# Substitutions in a nanobody against a Nitrosospira DUF4398 protein

The target was a DUF4398 domain-containing protein from an unclassified Nitrosospira, possibly just one domain of it.

Target sequence: MKTKIRKLWVVFSISGLTASCAQMDSHEAIQDPSIRMAVENAVTQCDHYVLAEHFEDAARKMLVKVEEKKALLEQYEKIRLYGWQSHNLKSRTSVLIRKYEQAAQSNMRHASSQRQKAHEFEGQYLRHDSL

Starting nanobody, numbered sequentially along the chain: EVQLQASGGGLVQAGGSLRLSCAASRSISSKDIMGWYRQAPGKQRELVASILGSGAIGYPDSVKGRFAISRDNAENTVYLQMNSLKPEDTAVYYCNTYSPGGREFWGQGTQVTVSS

Computed backbone of the complex, before any changes:
Amino acid sequence: MKTKIRKLWVVFSISGLTASCAQMDSHEAIQDPSIRMAVENAVTQCDHYVLAEHFEDAARKMLVKVEEKKALLEQYEKIRLYGWQSHNLKSRTSVLIRKYEQAAQSNMRHASSQRQKAHEFEGQYLRHDSL
Amino acid sequence: EVQLQASGGGLVQAGGSLRLSCAASRSISSKDIMGWYRQAPGKQRELVASILGSGAIGYPDSVKGRFAISRDNAENTVYLQMNSLKPEDTAVYYCNTYSPGGREFWGQGTQVTVSS
Repeated sequence: MKTKIRKLWVVFSISGLTASCAQMDSHEAIQDPSIRMAVENAVTQCDHYVLAEHFEDAARKMLVKVEEKKALLEQYEKIRLYGWQSHNLKSRTSVLIRKYEQAAQSNMRHASSQRQKAHEFEGQYLRHDSL
Repeated sequence: EVQLQASGGGLVQAGGSLRLSCAASRSISSKDIMGWYRQAPGKQRELVASILGSGAIGYPDSVKGRFAISRDNAENTVYLQMNSLKPEDTAVYYCNTYSPGGREFWGQGTQVTVSS
């Protein structure tokens, strides 16, 4: 019975879970193939408004994650048991906050671009009510 | 929540045609992007057709001119007409919907096999 072989199999299983977490959400909607294809093929004012909403909703989702991680970071600032452990947790949490903030900004830039393109087609499309 | 059911796969000879269907459990929003993807063994899943709620359509070069996506709003169904099939089109085909907020819903795949 080879204990090392079975431990190796378990390690690969854990790595699979980690890879799955890395795929969790599209932090930037533009990286989704269906979104990219839709951006390339949008032709009407309505198409651009629909895409803008997709990007805006993706940005809002990222901002919710930012607020969640900021609350967690505040809790870590209150925990002073071990300075090096507190520093590690704060650093990792701060990295996630920056990632989510950058994704929110990217999504909002794309949303603004789509709304600008929708305005360029003014008069070709019935007015959408506000989002 | 949308549940998607893909069907219409099968075995066909090269040069043949198949029509895939993707039935949605509920009305599809005009804000949803519908798509067909395929995945061959050992390859990454790839988009082969997309359609916006307005009906704007896109294809990658690998299938352009051979595949056609369409939508039947009355039936809440999206179709993929596949013509001039080649052995390299052999894959499991999936439909999906991409909703605002980055929510994706996937159908079960349907196998398409193109023999030489």

Nothing was measured in a lab: every structure and every effect described here is a computer prediction.

## Serine 54 to asparagine, isoleucine 57 to threonine, proline 100 to lysine

In the binder's CDR2, Ser54 hydrogen-bonded to target Asp47, and Ile57 grazed target Asn41. In CDR3, Pro100 packed against target Glu53 and His54.

The variant showed far poorer predicted binding than the starting design, which remained the incumbent, the best design so far. No reliable pose emerged. Disturbing a hydrogen bond and a packing contact together may have been too much, but no single substitution could be blamed.

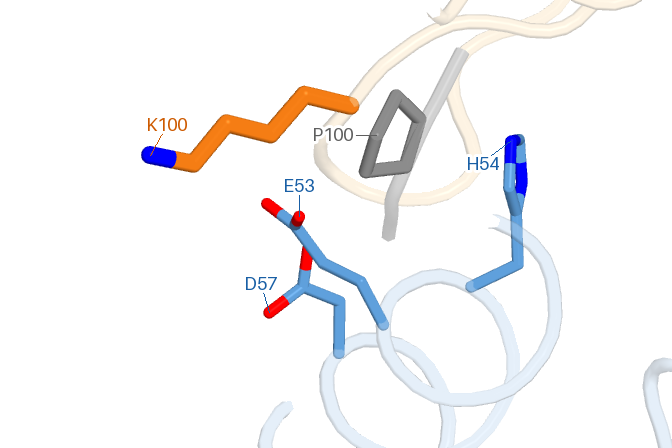
Proline 100 to lysine near target Glu53, His54 and Asp57, with the old side chain gray, the new one orange and target residues blue. In every panel, a dashed line is a polar contact in that particular model; only those that persist from model to model count as bonds in the text.

## Serine 50 to glycine, leucine 52 to isoleucine, tyrosine 59 to leucine

All three sat in CDR2. Ser50 and Tyr59 only brushed target Met37, while Leu52 packed against target Ala38 and Asp47.

Predicted binding with these substitutions worsened, and they were dropped. The new residues made the same contacts as the old, leaving the decline unexplained.

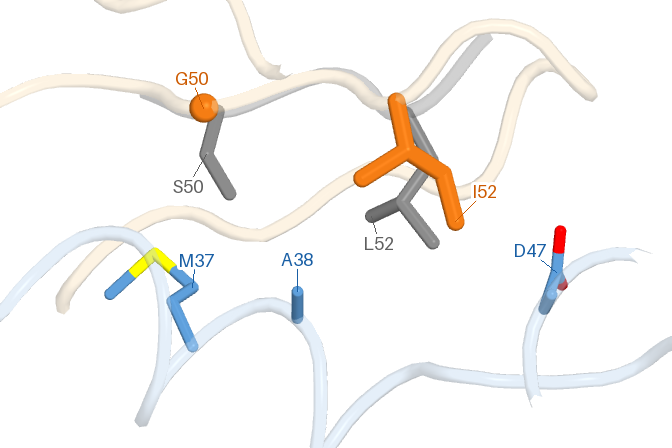
Leucine 52 to isoleucine and serine 50 to glycine, with target Met37, Ala38 and Asp47.

## Glycine 58 to methionine

Gly58, in CDR2, lay in light contact with target Met37 and Asn41.

Taken alone, the methionine variant was expected to bind far less tightly than the incumbent, and it was discarded. The complex could not be modelled with confidence. Glycine has no side chain, so it may have allowed a close approach to the target helix, or a backbone shape that other residues resist.

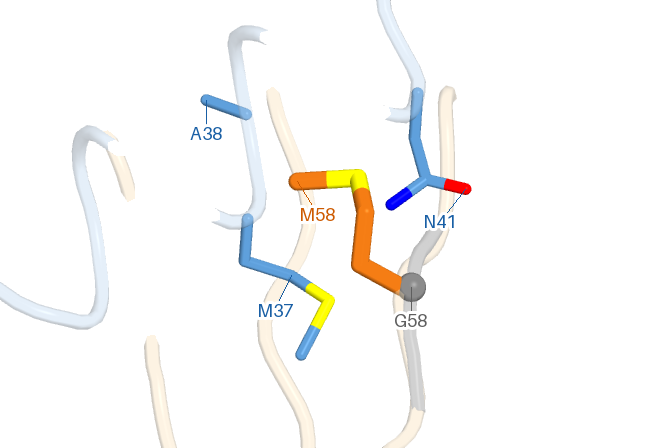
Glycine 58 to methionine beside target Met37, Ala38 and Asn41.

## Lysine 31 to alanine, isoleucine 33 to valine, leucine 52 to tyrosine

In CDR1, Lys31 packed and formed a salt bridge with target Glu53, and its backbone hydrogen-bonded to target His54. Ile33 also rested on that histidine, while Leu52 lay against target Ala38 and Asp47.

Were the binder to take on all three, the predicted result would be a large loss of binding, so the incumbent stayed. There was no dependable pose. Trimming two CDR1 side chains probably cost packing, and tyrosine may have crowded the CDR2 contact.

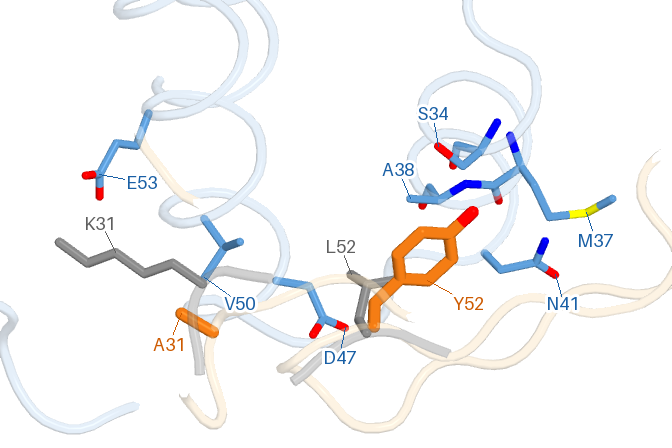
Leucine 52 to tyrosine and lysine 31 to alanine, with target residues including Ala38, Asp47 and Glu53.

## Tyrosine 59 to phenylalanine

This substitution removed the hydroxyl from a CDR2 residue that just reached target Met37.

Upon the change, the modelled complex formed about as readily, and the incumbent was retained. Phe59 made the same faint contact, suggesting that the hydroxyl contributed little.

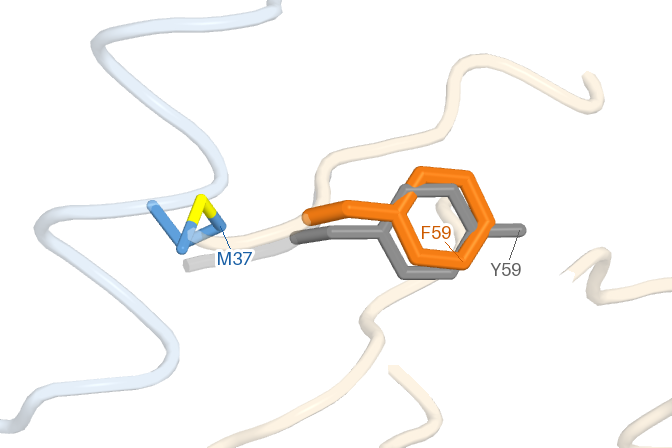
Tyrosine 59 to phenylalanine next to target Met37.

## Glycine 58 to glutamate

Here an acidic side chain replaced the CDR2 glycine that skimmed target Met37 and Asn41.

Glutamate likely disfavored complex formation, and strongly so in the prediction. It gave no trustworthy pose and was rejected. Since uncharged methionine had fared similarly, having a side chain at all seemed a better explanation than charge.

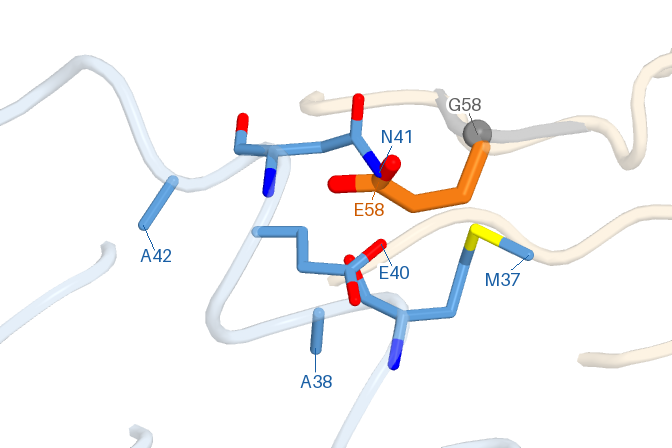
Glycine 58 to glutamate among target Met37, Ala38, Glu40, Asn41 and Ala42.

## Serine 30 to arginine, tyrosine 59 to valine

Both old residues were peripheral: Ser30 in CDR1 grazed target Val50, and Tyr59 in CDR2 grazed target Met37.

The variant showed better predicted binding and became the incumbent. Arg30 and Val59 still made only light contact, but packing changed elsewhere. Binder Leu52 gained target Ala42, and framework Pro60 gained target Met37. Meanwhile, binder Tyr98 and Pro100 lost their packing on target His54, and Pro100 also left target Glu53. The benefit may have come from a subtle reseating of the binder, though neither substitution was tested separately.

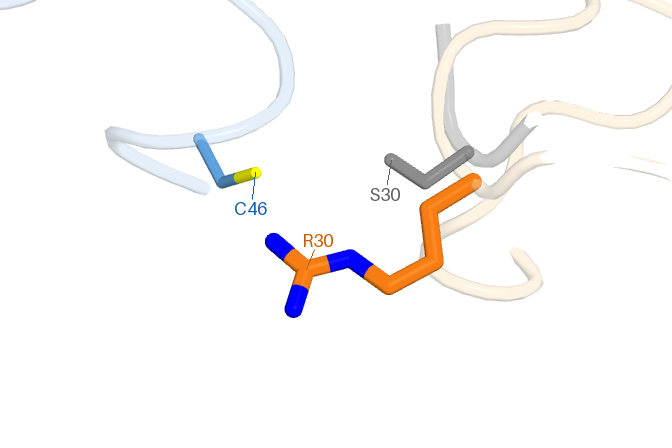
Serine 30 to arginine, shown with target Cys46.

## Arginine 30 to tyrosine, isoleucine 33 to phenylalanine, glycine 102 to lysine

In the incumbent's CDR1, Arg30 brushed target Val50, and Ile33 packed against target Ala38 and His54. The backbone of Gly102, in CDR3, hydrogen-bonded to target Lys61.

Computed binding with this trio worsened sharply, and it was not kept. No convincing pose was found. Phenylalanine may have been too large for its site, or the new lysine may have been repelled by target Lys61.

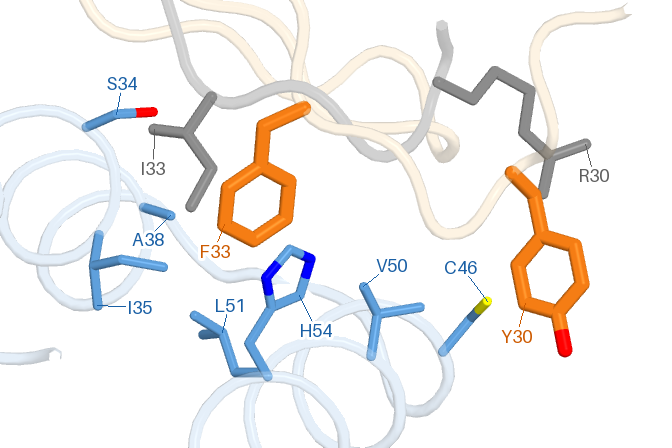
Isoleucine 33 to phenylalanine and arginine 30 to tyrosine, with target residues including Ala38, Val50 and His54.

## Isoleucine 33 to leucine, tyrosine 98 to tryptophan, glycine 102 to isoleucine

Tyr98, in CDR3, hydrogen-bonded to target Asp32 and packed against both it and target Ile35. Ile33 lay on target Ala38 and His54, and Gly102 made its backbone bond to target Lys61.

Taken as a whole, the variant was predicted to bind far less tightly than the incumbent, which stood. Its placement on the target was uncertain. Tryptophan is bulkier than tyrosine and lacks its hydroxyl, making it one plausible cause among the three.

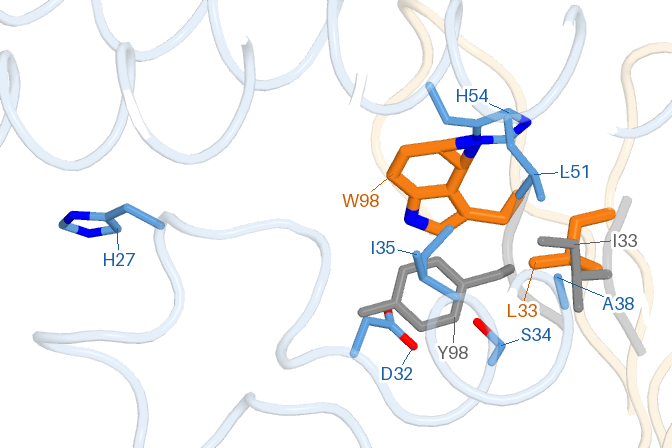
Tyrosine 98 to tryptophan and isoleucine 33 to leucine, with target residues including Asp32, Ile35 and His54.

## Glycine 58 to histidine, tyrosine 98 to methionine

Gly58 sat lightly against target Met37 and Asn41. Tyr98 supplied packing on target Asp32 and Ile35, plus the hydrogen bond to the aspartate.

Adopting this pair would bring a large loss of predicted binding, so it was set aside. No firm pose resulted. Methionine could not replace the tyrosine's hydrogen bond, but earlier variants suggested that losing Gly58 might have been enough by itself.

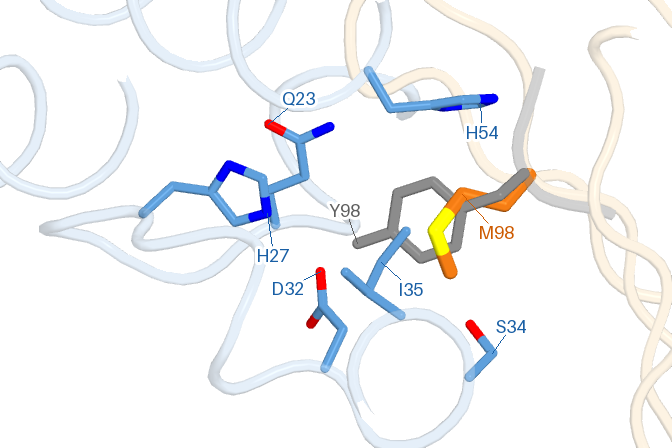
Tyrosine 98 to methionine, with target residues including Asp32, Ser34, Ile35 and His54.

## Glycine 58 to methionine, alongside Arg30 and Val59

This substitution returned with valine now next door in the binder. Gly58 still skimmed target Met37 and Asn41.

Upon the change, the complex was predicted to form far less readily, and the incumbent held. The pose was again unreliable, so a smaller neighbor apparently had not made methionine acceptable.

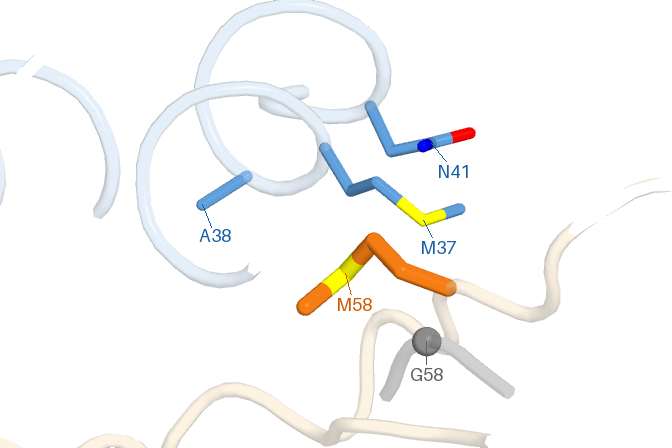
Glycine 58 to methionine near target Met37, Ala38 and Asn41.

## Leucine 52 to tryptophan

Leu52, in CDR2, packed against target Ala38, Ala42 and Asp47.

Tryptophan likely disfavored complex formation, according to the prediction, and leucine was kept. Trp52 held on to both alanines and reached target Asn41 and Val50, but left target Asp47. The pose shifted: binder Pro100 gained packing on target His54 and Asp57, while binder Ser54 lost its hydrogen bond to target Asp47. The large ring seemed to buy extra contact at the cost of a useful polar anchor.

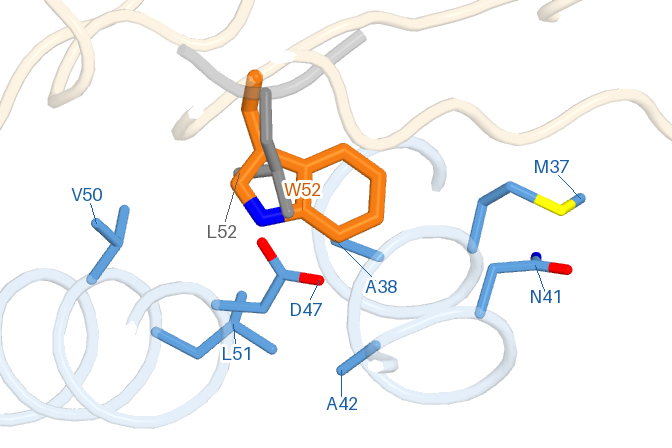
Leucine 52 to tryptophan, with target residues including Ala38, Asn41, Ala42, Asp47 and Val50.

## Glycine 102 to serine

Gly102, in CDR3, met the target through its backbone hydrogen bond to Lys61.

The serine variant showed better predicted binding and took over as the incumbent. The backbone bond survived, and the contact changes lay elsewhere. Binder Ile33 gained target Ile35, binder Ser54 gained target Cys46, and binder Leu52 traded target Ala38 and Ala42 for Val50. Binder Tyr98 stopped packing on target Asp32. Serine may have acted indirectly, by adjusting the loop and the way the binder sat.

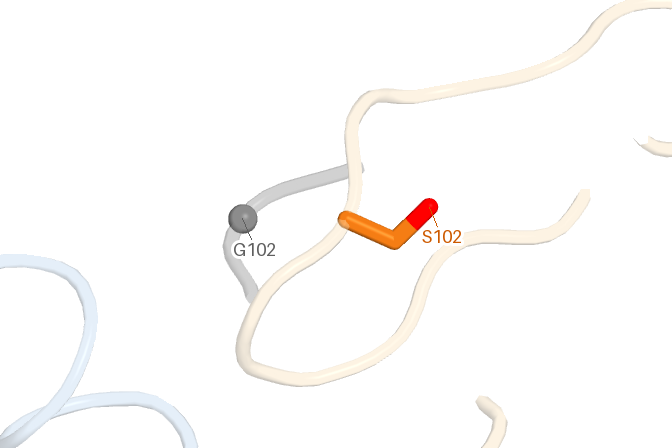
Glycine 102 to serine, with no target residue close enough to be drawn.

## Isoleucine 33 to leucine, glycine 58 to valine

Ile33 now packed against target Ile35 and His54, while Gly58 kept its faint contact with target Met37 and Asn41.

Predicted binding with the pair worsened greatly, and the incumbent was unchanged. No credible pose appeared. This matched every other replacement of Gly58, so it said little about leucine at position 33.

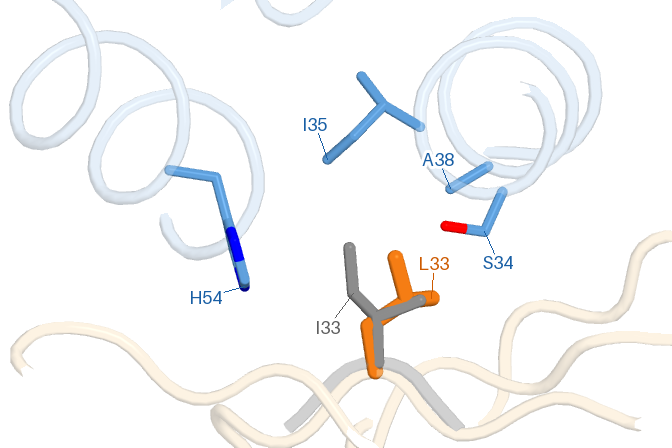
Isoleucine 33 to leucine among target Ser34, Ile35, Ala38 and His54.

## Lysine 31 to phenylalanine, proline 100 to leucine, serine 102 to glycine

Lys31 had its packing and salt bridge with target Glu53 and its backbone bond to target His54. Pro100 by now packed on target Glu53, His54 and Asp57, and Ser102 bonded through its backbone to target Lys61.

Taken together, these gave a variant expected to bind more tightly than the incumbent, which it replaced. Phe31 gave up the salt bridge but packed on target Val50 and Glu53, keeping the backbone bond. Leu100 packed on target Glu53 and His54, and Gly102 had no steady contact.

Elsewhere, framework Tyr37 gained a hydrogen bond to target Ser34, and binder Tyr98 gained packing on target Asp32 and Ser34. Binder Ile33 left target His54, and an unfavorable pairing of binder Glu104 with target Asp32 disappeared. Hydrophobic cover on the helix may have outweighed an exposed salt bridge, although the credit could not be divided.

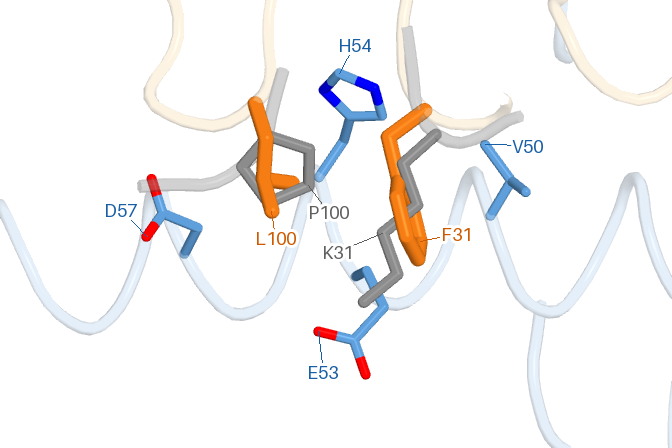
Lysine 31 to phenylalanine and proline 100 to leucine, against target Val50, Glu53, His54 and Asp57.

## Phenylalanine 31 to tyrosine, serine 54 to asparagine

Phe31 packed on target Val50 and Glu53, with a backbone bond to target His54. Ser54 packed on target Cys46 and Asp47 and hydrogen-bonded to the latter.

Were the binder to accept both, predicted binding would decline, so neither was carried forward. Tyr31 kept the phenylalanine's contacts, but Asn54 made no lasting ones, and binder Ile33 lost target Ile35. Suspicion fell mainly on asparagine, which was perhaps too long to reproduce serine's bond.

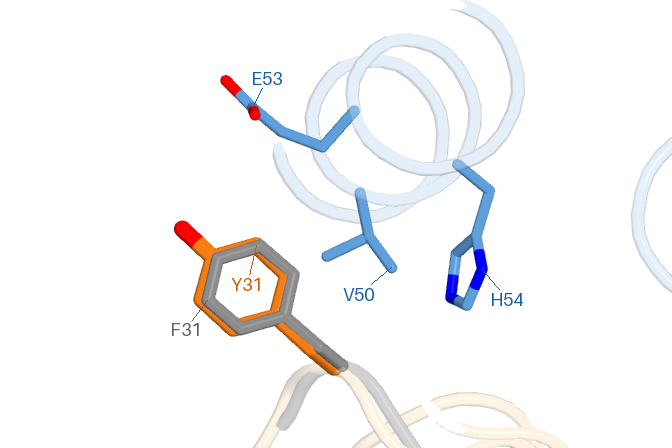
Phenylalanine 31 to tyrosine beside target Val50, Glu53 and His54.

## Arginine 30 to isoleucine, phenylalanine 31 to leucine, glycine 101 to valine

Arg30 grazed target Val50, and Phe31 lay across target Val50 and Glu53 while bonding to His54. In CDR3, the backbone of Gly101 hydrogen-bonded to target Asp57 and Lys61.

Upon these substitutions, the modelled complex formed far less readily, and the incumbent remained. No pose could be trusted. Branched valine may have distorted the backbone behind those bonds, though the CDR1 changes could also have contributed.

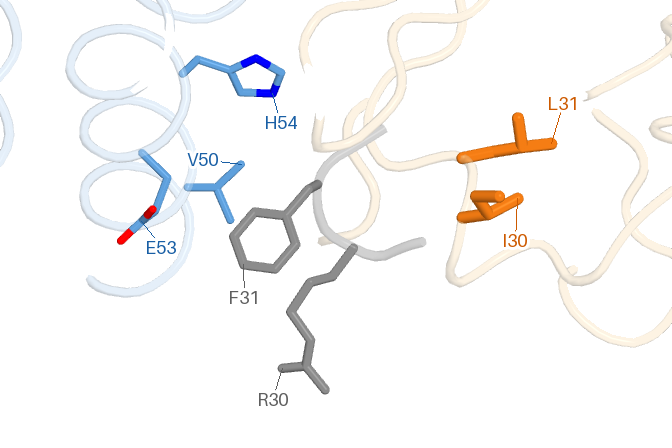
Phenylalanine 31 to leucine and arginine 30 to isoleucine, with target Val50, Glu53 and His54.

## The resulting design and what the predictions favored

The best design overall carried four substitutions: serine 30 to arginine, lysine 31 to phenylalanine, tyrosine 59 to valine and proline 100 to leucine. It was predicted to bind far better than the start, with a confidently modelled interface.

Final sequence: EVQLQASGGGLVQAGGSLRLSCAASRSISRFDIMGWYRQAPGKQRELVASILGSGAIGVPDSVKGRFAISRDNAENTVYLQMNSLKPEDTAVYYCNTYSLGGREFWGQGTQVTVSS

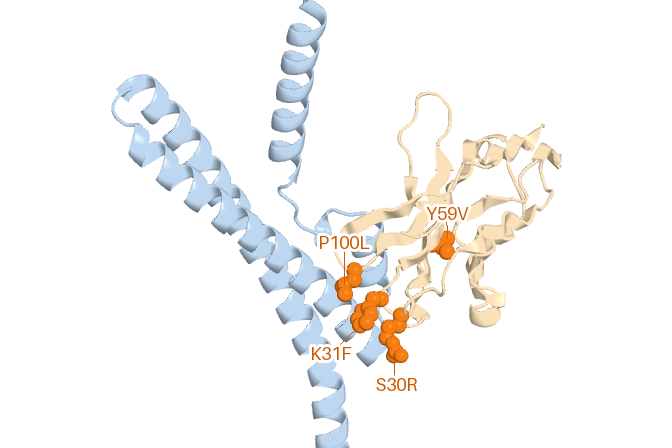
The whole final complex, with the target pale blue, the binder pale orange and side chains that differ from the start as orange spheres.

The predictions favored hydrophobic side chains along the target helix bearing Val50, Glu53 and His54: an aromatic ring at binder position 31 and leucine at 100, which arrived together. Further along, they favored backbone hydrogen bonds from binder Gly101 to target Asp57 and Lys61. Glycine and serine both served at binder position 102.

In CDR2, they favored a medium-sized leucine at 52, against target Asp47 and Val50, and a small serine at 54 to hydrogen-bond with target Asp47. Around target residues 32 to 37, binder Tyr98 and Tyr37 supplied hydrogen bonds, while binder Ile33, Leu47 and Pro60 supplied packing. Every variant that altered Ile33 or Tyr98 fared badly, though always with other substitutions present.

The clearest thing to avoid was a side chain at binder position 58, where every replacement of glycine came with a large predicted loss. The predictions also argued against a bulky ring at 52 and, less directly, against anything that cost Ser54 its bond to target Asp47.